Mutating a nanobody against acylphosphatase

The target, acylphosphatase: MDRAVRIIIHGRVQGVGFRYHARLKGRELKLRGYVRNLPDGSVEVVVRGPQIRIDAFLVFCRRGSPVARVERVEVRELRPGEADGLQGFEIRH

The starting nanobody: QVQLQESGGGLVQPGGSLRLSCAASGSISSILFVGWYRQPPGKQREWVATIFRSGSIFYADSVKGRFAISRDNAKNTVYLQMNDLKPEDTAVYYCNAIRGGSESWGQGTQVTVSS

A model of the two together, with the target as the first chain:
């Protein structure tokens, strides 16, 4: 059974390649979802897939991309209907 | 919100062992994950290991095979067993945890590996 989470990443995370690396990681892990910048300077990820692959993705999120500085991560588990319509793993604007 | 307190740091010779503890307020069974990080002198904080509520465990390459993370739900504590310690393991070690969508950090415990 697939799980889904919404992740908000705070820190120096925009303009530092975070979304590019998040897409690479999400696709490597065969997860569905998206990553996008939020107006407050944070990054949002919604991701759906098997729990172990989501866990591996969360390790990436807390570590960040090579030049990013992740200061705080918020995670909310989503109900099944909240992550409908996800195909592939894409950057959204 | 969860409050975290690290303990178990100290001075140890190369090749020695230490066990760090990260004690959490309240039940750790509701905590999504607990991670260990370390900050070496004059360097940025780096990830060490993470244990998830699901039971998944992940390690940084630099500590794989030497460090072991575990948890004791009855004591609301996560442990980091550090074996075969090296001078480059010298750092302030921090734990962090997420409960209810909020992330918390401990204040840190010093580990010094020196002859």
């Amino acid at each position: 059974m697939d799980r889904a989470v919404r992740i908000i990443i705070h820190g120096r995370v925009q303009g530092v390649g975070f979304r590019y690396h998040a897409r690479l990681k999400g696709r490597e892990l065969k997860l569905r979802g998206y990553v996008r910048n939020l107006p407050d300077g944070s990054v949002e990820v919604v991701v759906r897939g098997p729990q172990i692959r989501i866990d591996a993705f969360l390790v990436f999120c807390r570590r960040g991309s090579p030049v990013a500085r992740v200061e705080r991560v918020e995670v909310r588990e989503l109900r099944p209907g909240e992550a409908d319509g996800l195909q592939g793993f894409e950057i959204r604007h | 919100q969860v409050q975290l307190q690290e303990s178990g740091g100290g001075l140890v010779q190369p090749g020695g062992s230490l066990r760090l503890s990260c004690a959490a307020s309240g039940s750790i069974s509701s905590i999504l994950f607990v991670g260990w990080y370390r900050q070496p002198p004059g360097k940025q904080r780096e990830w060490v290991a993470t244990i998830f509520r699901s039971g998944s465990i992940f390690y940084a390459d630099s500590v794989k095979g030497r460090f072991a993370i575990s948890r004791d739900n009855a004591k609301n504590t996560v442990y980091l067993q550090m074996n075969d310690l090296k001078p480059e393991d010298t750092a302030v070690y921090y734990c962090n945890a997420i409960r209810g969508g909020s992330e918390s950090w401990g204040q840190g415990t010093q580990v010094t590996v020196s002859s």

The site on the target combines a helical surface (Q51, I52, D55, A56, L58, V59, R62 and R63) with a strand running from E71 to V75. At the start, the binder's CDR2 loop lies against the helix, CDR3 and CDR1 reach the strand, and several framework residues sit near target R62. Residues are numbered sequentially along each chain, not by an antibody scheme.

Every structure and outcome here comes from computer prediction, and none from an experiment. Each step makes one mutation in the parent, the best design up to that point, and is compared with it.

1. If the F52H variant were made, would it lose grip on the target? Yes, its predicted grip loosens sharply. Binder F52, in CDR2, rests on target D55, L58 and V59, and with histidine the model finds no reliable placement for the nanobody. A smaller, more polar ring probably makes a poor cover for the leucine and valine. The starting design remains the parent.

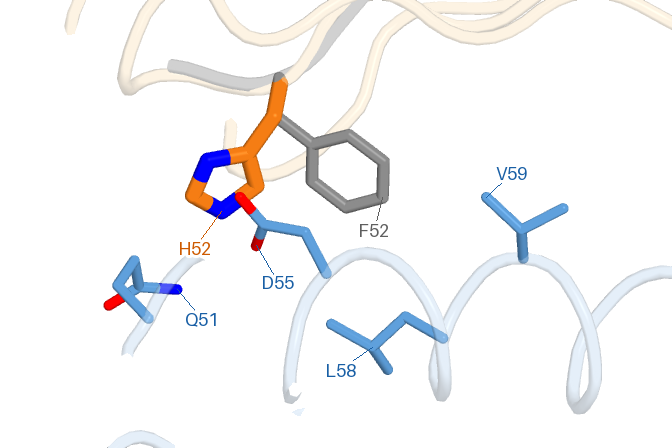
F52H laid onto the parent's pose near target Q51, D55, L58 and V59, with the old side chain gray, the new one orange and target residues blue. Throughout, dashed lines are the polar contacts of just the one model drawn; the text goes by what most predictions agree on, which may be fewer bonds.

2. Any binding benefit from I98V? Yes, a predicted benefit, and the variant becomes the parent. Binder I98, in CDR3, leans on target V73, whereas valine only grazes V73 and R62. Elsewhere, binder F33 settles on target L58 and binder G100 forms a backbone-to-backbone hydrogen bond with target V75, though binder R53 loses its salt bridge to target E77. Removing one carbon may let the neighboring loops seat better.

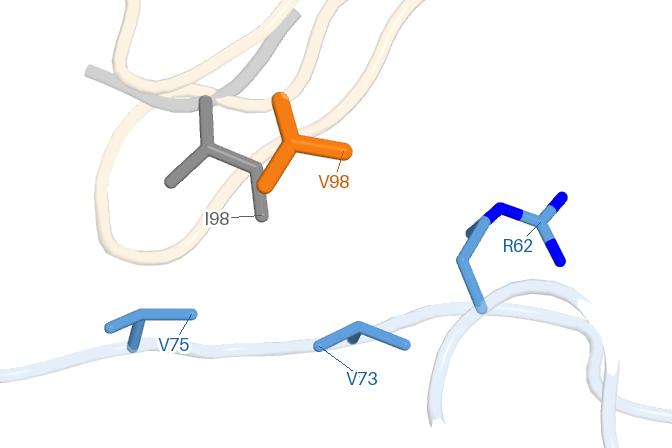
I98V with target R62, V73 and V75.

3. So if I introduce E103D, does binding go down? No, it is predicted to go up, and the mutation is kept. At this CDR3 position, both acids lie against target R62 and R72, form a salt bridge with R62 and hydrogen-bond to the backbone of target V73. The gains come elsewhere: binder N96 now touches and hydrogen-bonds to R62, and binder F58 reaches target I52. The shorter acid plausibly draws the surfaces closer.

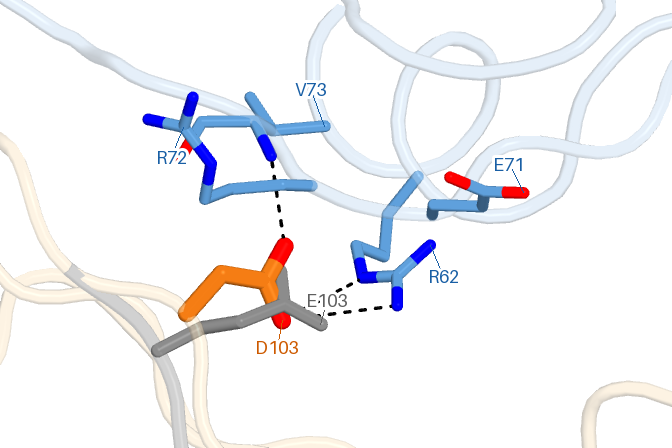
E103D with target R62, E71, R72 and V73.

4. Would the F33G variant lose its hold on the target? Yes, the modelled hold is far weaker, and the parent stays. Binder F33, in CDR1, lies across target L58 and R62, and with glycine no dependable complex emerges. Deleting the ring likely leaves a gap over the helix and may also loosen the loop.

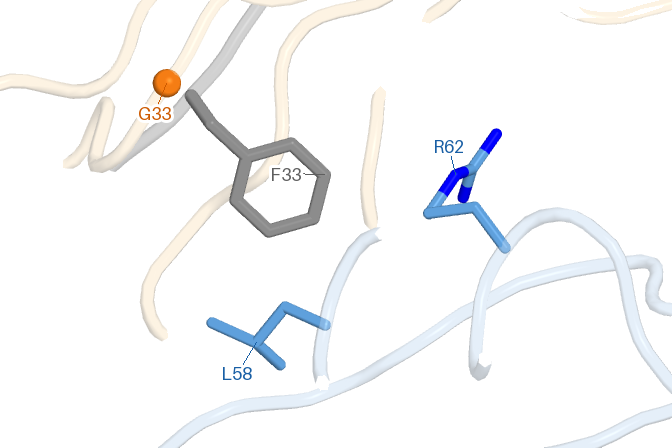
F33G with target L58 and R62.

5. Is there anything to gain from F33W? No, it is a large predicted liability and is dropped. In place of phenylalanine's contacts with target L58 and R62, tryptophan yields no trustworthy binding arrangement. Since glycine also fares badly, this space seems to need a ring of a particular size, and the double ring may be too bulky.

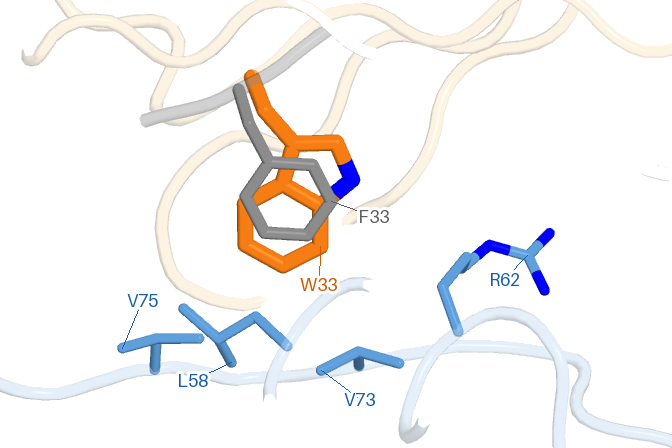
F33W with target L58, R62, V73 and V75.

6. If I put in G100Y, does binding fall? No, predicted binding holds about steady, so the parent is unchanged. The backbone hydrogen bond from binder G100 to target V75 gives way to tyrosine packing against target V75 and R76, and binder V98 comes to rest on target R62. The new packing seems roughly to repay the lost bond.

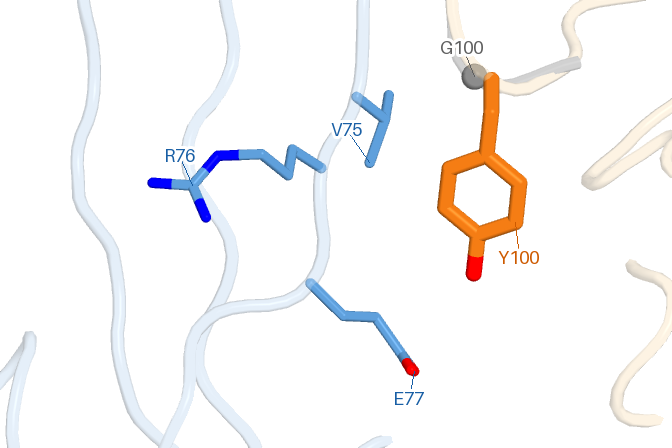
G100Y with target V75, R76 and E77.

7. Would an F52R variant lose grip? Yes, its computed grip is much looser, and it is set aside. The nanobody adopts a different pose, in which arginine hydrogen-bonds to the backbone of target Q14 instead of covering D55, L58 and V59. Pairing with D55 might look attractive, but this result and the histidine one suggest that the hydrophobic face of binder F52 matters more.

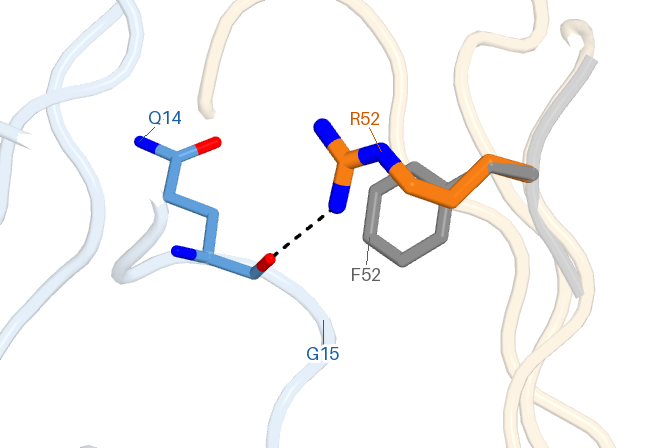
F52R with target Q14 and G15, the parent laid onto the new pose.

8. Does G100D bring a binding benefit? None, it is a predicted liability, and glycine stays. Aspartate touches target R76 without forming a salt bridge, and the backbone bond to target V75 is gone. Binder F58 also leaves target I52, while binder N96 and D103 stop packing against target R62. Unlike tyrosine, aspartate apparently offers too little in exchange for that bond.

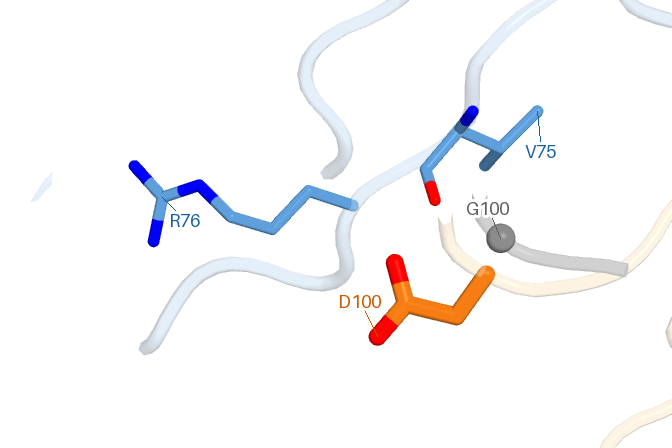
G100D with target V75 and R76.

9. So with F33E, does binding go down? Yes, it drops steeply in the prediction, and the parent stands. Glutamate keeps contact with target R62 and adds a salt bridge to it, but no longer covers target L58. Binder V98 gains contact with R62, while binder N96 loses its hydrogen bond there, and binder T50 and F58 part from target V59 and I52, respectively. A charge pair seems a poor substitute for a well-fitted hydrophobic ring.

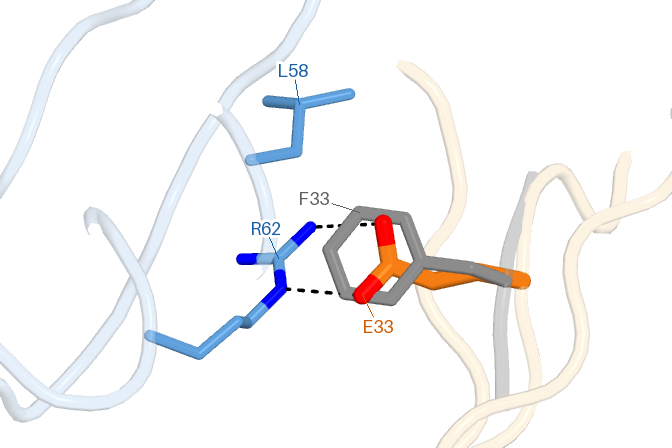
F33E with target L58 and R62.

10. If the S56R variant were made, would its grip slacken? Yes, it is expected to slacken, so serine is retained. Binder S56, in CDR2, touches and hydrogen-bonds to target D55. Arginine forms a salt bridge with D55 and reaches target I52, and binder V98 gains contact with target R62. However, binder S54 loses its own bond to D55, binder F58 leaves I52 and binder D103 leaves target R72. The long side chain probably displaces more than it contributes.

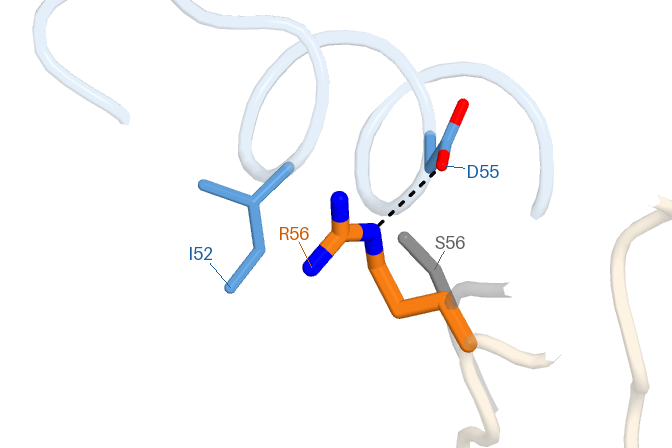
S56R with target I52 and D55.

11. Any benefit from S56L? None, the predicted cost is large, and the mutation is discarded. The model can no longer place the nanobody with confidence. Leucine cannot replace serine's hydrogen bond to target D55 and would put nonpolar bulk beside that charge, which may be why it does even more harm than arginine.

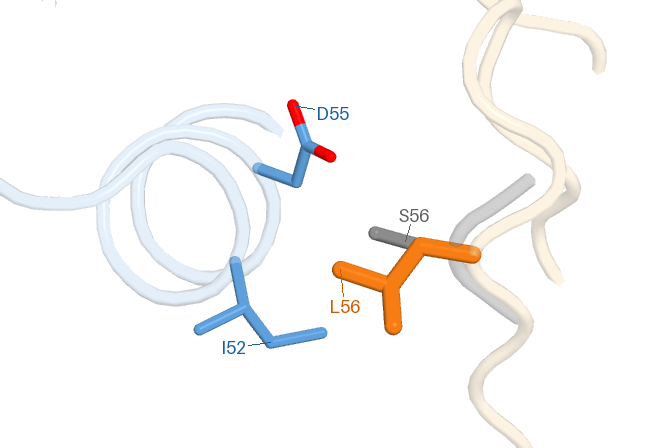
S56L laid onto the parent's pose near target I52 and D55.

12. If I introduce T50V, does binding decline? Yes, computed binding falls a long way, and threonine stays. Binder T50, in CDR2, sits against target V59, which valine only brushes. Binder F58 loses target I52, and binder N96 and D103 no longer pack against target R62. The two side chains are nearly the same shape, so the hydroxyl may help position the binder's surface, but the contacts do not fully explain so large a loss.

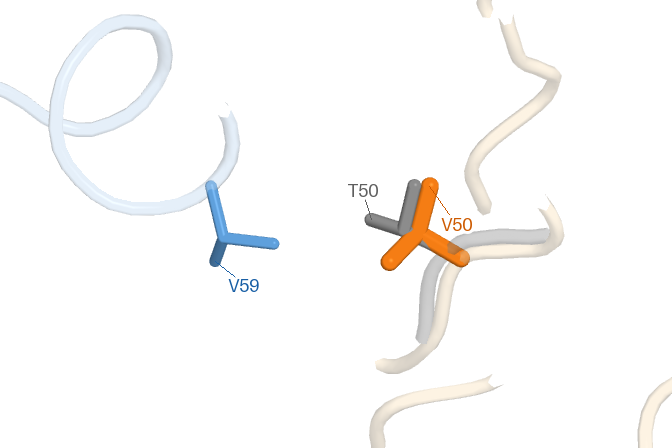
T50V with target V59.

13. Would the D103H variant hold the target less firmly? Yes, far less firmly by prediction, and it is not kept. Binder D103 ties target R62 to the strand through its salt bridge and its hydrogen bond to the V73 backbone. With histidine, no convincing pose is found. A bulkier ring with no negative charge is presumably ill suited to a spot flanked by target R62 and R72.

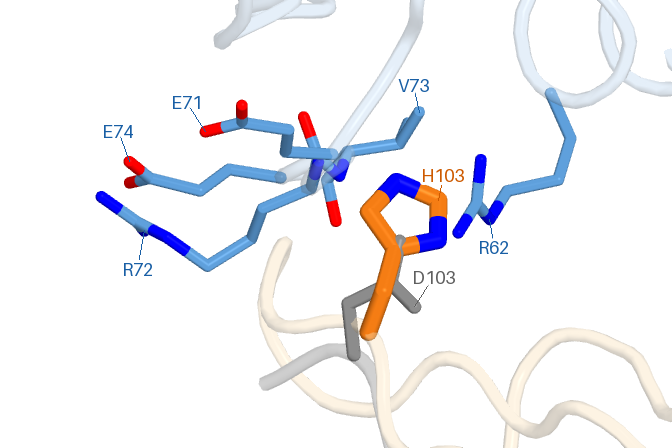
D103H laid onto the parent's pose near target R62, E71, R72, V73 and E74.

14. Is there a binding advantage in D103S? No, it is a severe liability in the model, and aspartate remains. Serine hydrogen-bonds to the backbone of target E71 but gives up all of aspartate's contacts with target R62, R72 and V73. Binder N96 also stops packing against R62. Being small and polar is apparently not enough without the negative charge.

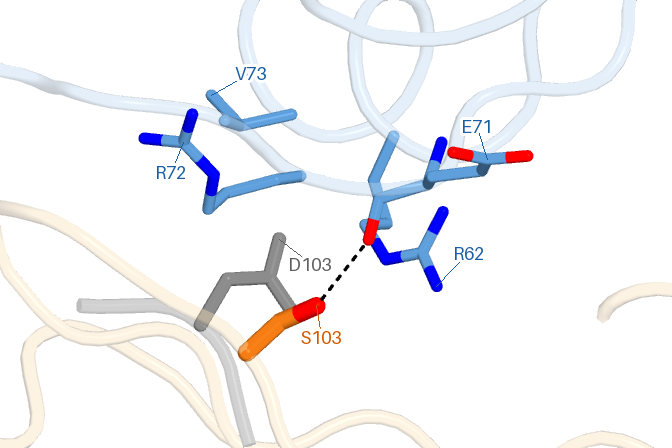
D103S with target R62, E71, R72 and V73.

15. So if I try V98F, does binding go down? Yes, predicted binding drops heavily, and valine is retained. Binder V98 only skims target R62, V73 and V75, which might suggest room to fill, yet phenylalanine leaves the model without a credible complex. Together with valine's advantage over isoleucine, this points to a tight space that favors a small side chain.

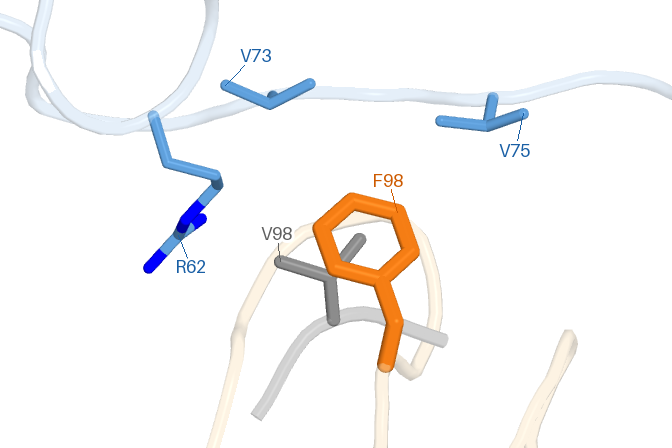
V98F with target R62, V73 and V75.

16. Would an S54D variant lose its grip? Yes, its modelled grip loosens greatly, and the parent is unchanged. Binder S54, in CDR2, hydrogen-bonds to target D55, so aspartate would set two negative charges together. That repulsion may be why the nanobody shifts to another pose. There the aspartate forms a salt bridge with target K25 and makes a backbone hydrogen bond and contact with target E28, another like charge.

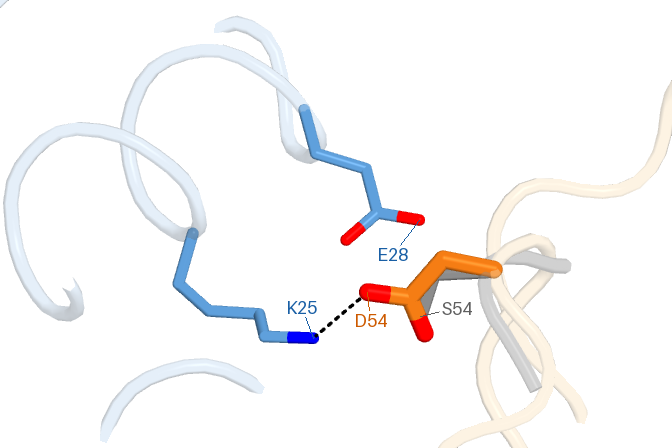
S54D with target K25 and E28, the parent laid onto the new pose.

17. Any binding benefit from R99G? Yes, a benefit is predicted, and this variant becomes the parent. Neither residue at this CDR3 position makes lasting contact with the target. Binder V98 now rests on target V73, while binder N96 stops packing against target R62 but keeps its hydrogen bond. The effect looks indirect: glycine may let the loop bend more easily, or shedding a positive charge may help near an arginine-rich surface.

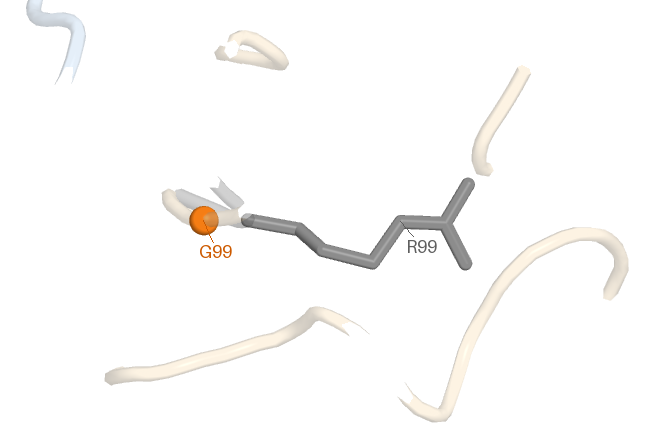
R99G, with no target residue close enough to be drawn.

18. If I introduce N96D, does binding drop? Yes, it is expected to drop, so asparagine stays. At the base of CDR3, the hydrogen bond from binder N96 to target R62 becomes a salt bridge. Binder D103, however, loses its packing and salt bridge with R62, along with its bond to the backbone of target V73. The two acids probably compete for one arginine, at the expense of the better-connected one.

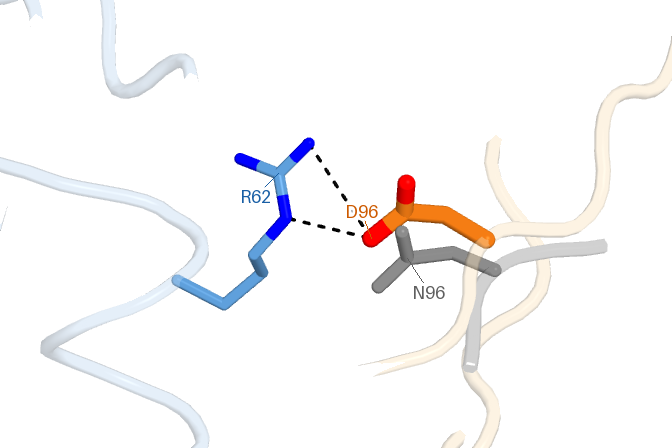
N96D with target R62.

19. If the D103E variant were made, would it lose grip on the target? Yes, its predicted grip loosens markedly, and aspartate is kept. Glutamate makes the same kinds of contact with target R62, R72 and V73, but binder F33 loses touch with R62 and binder N96 loses its hydrogen bond to it. This agrees with step 3 and suggests that the extra carbon disturbs how the neighboring residues gather around that arginine.

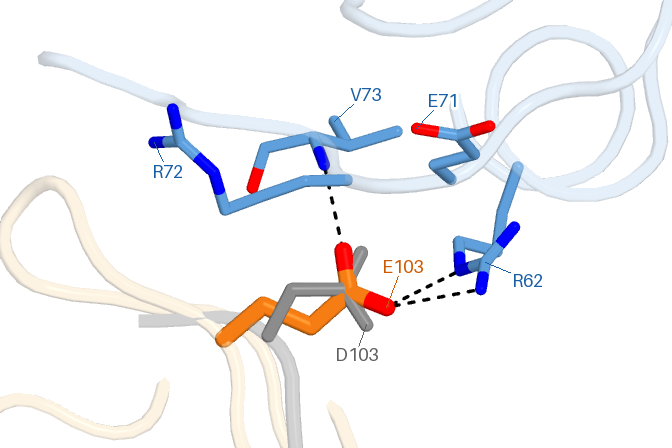
D103E with target R62, E71, R72 and V73.

The best design overall carries I98V/R99G/E103D. Its predicted binding is far better than that of the starting nanobody, and its interface is modelled with confidence.

Its sequence: QVQLQESGGGLVQPGGSLRLSCAASGSISSILFVGWYRQPPGKQREWVATIFRSGSIFYADSVKGRFAISRDNAKNTVYLQMNDLKPEDTAVYYCNAVGGGSDSWGQGTQVTVSS

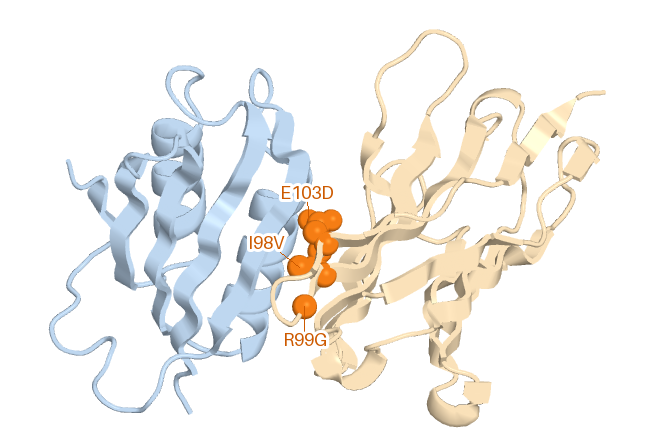
The whole final complex, with the target pale blue, the binder pale orange and the side chains that differ from the start as orange spheres.

What does this target want from a binder? The predictions favor an interface organized around target R62, served by one short acid at binder position 103 that also bonds to the backbone of target V73. Beside it, neutral asparagine at binder 96 does better than a second acid.

Over target L58 and V59, the predictions favor phenylalanine at binder 33 and 52 and threonine at 50. Target D55 is best met by the small hydroxyl side chains of binder S54 and S56. Along the strand, CDR3 does best with a compact valine at 98 and glycine at 99, while position 100 accepts glycine or tyrosine. Binder L32, W47, F58 and W105 also line the final interface, but no step tests them.

The predictions argue against extra bulk at binder 33, 56, 98 and 103, against giving up either phenylalanine at 33 or 52, and against an acid at 54 or 100. They also discourage adding a salt bridge for its own sake: the new ones at binder 33, 56 and 96 each come with lost contacts elsewhere and weaker predicted binding.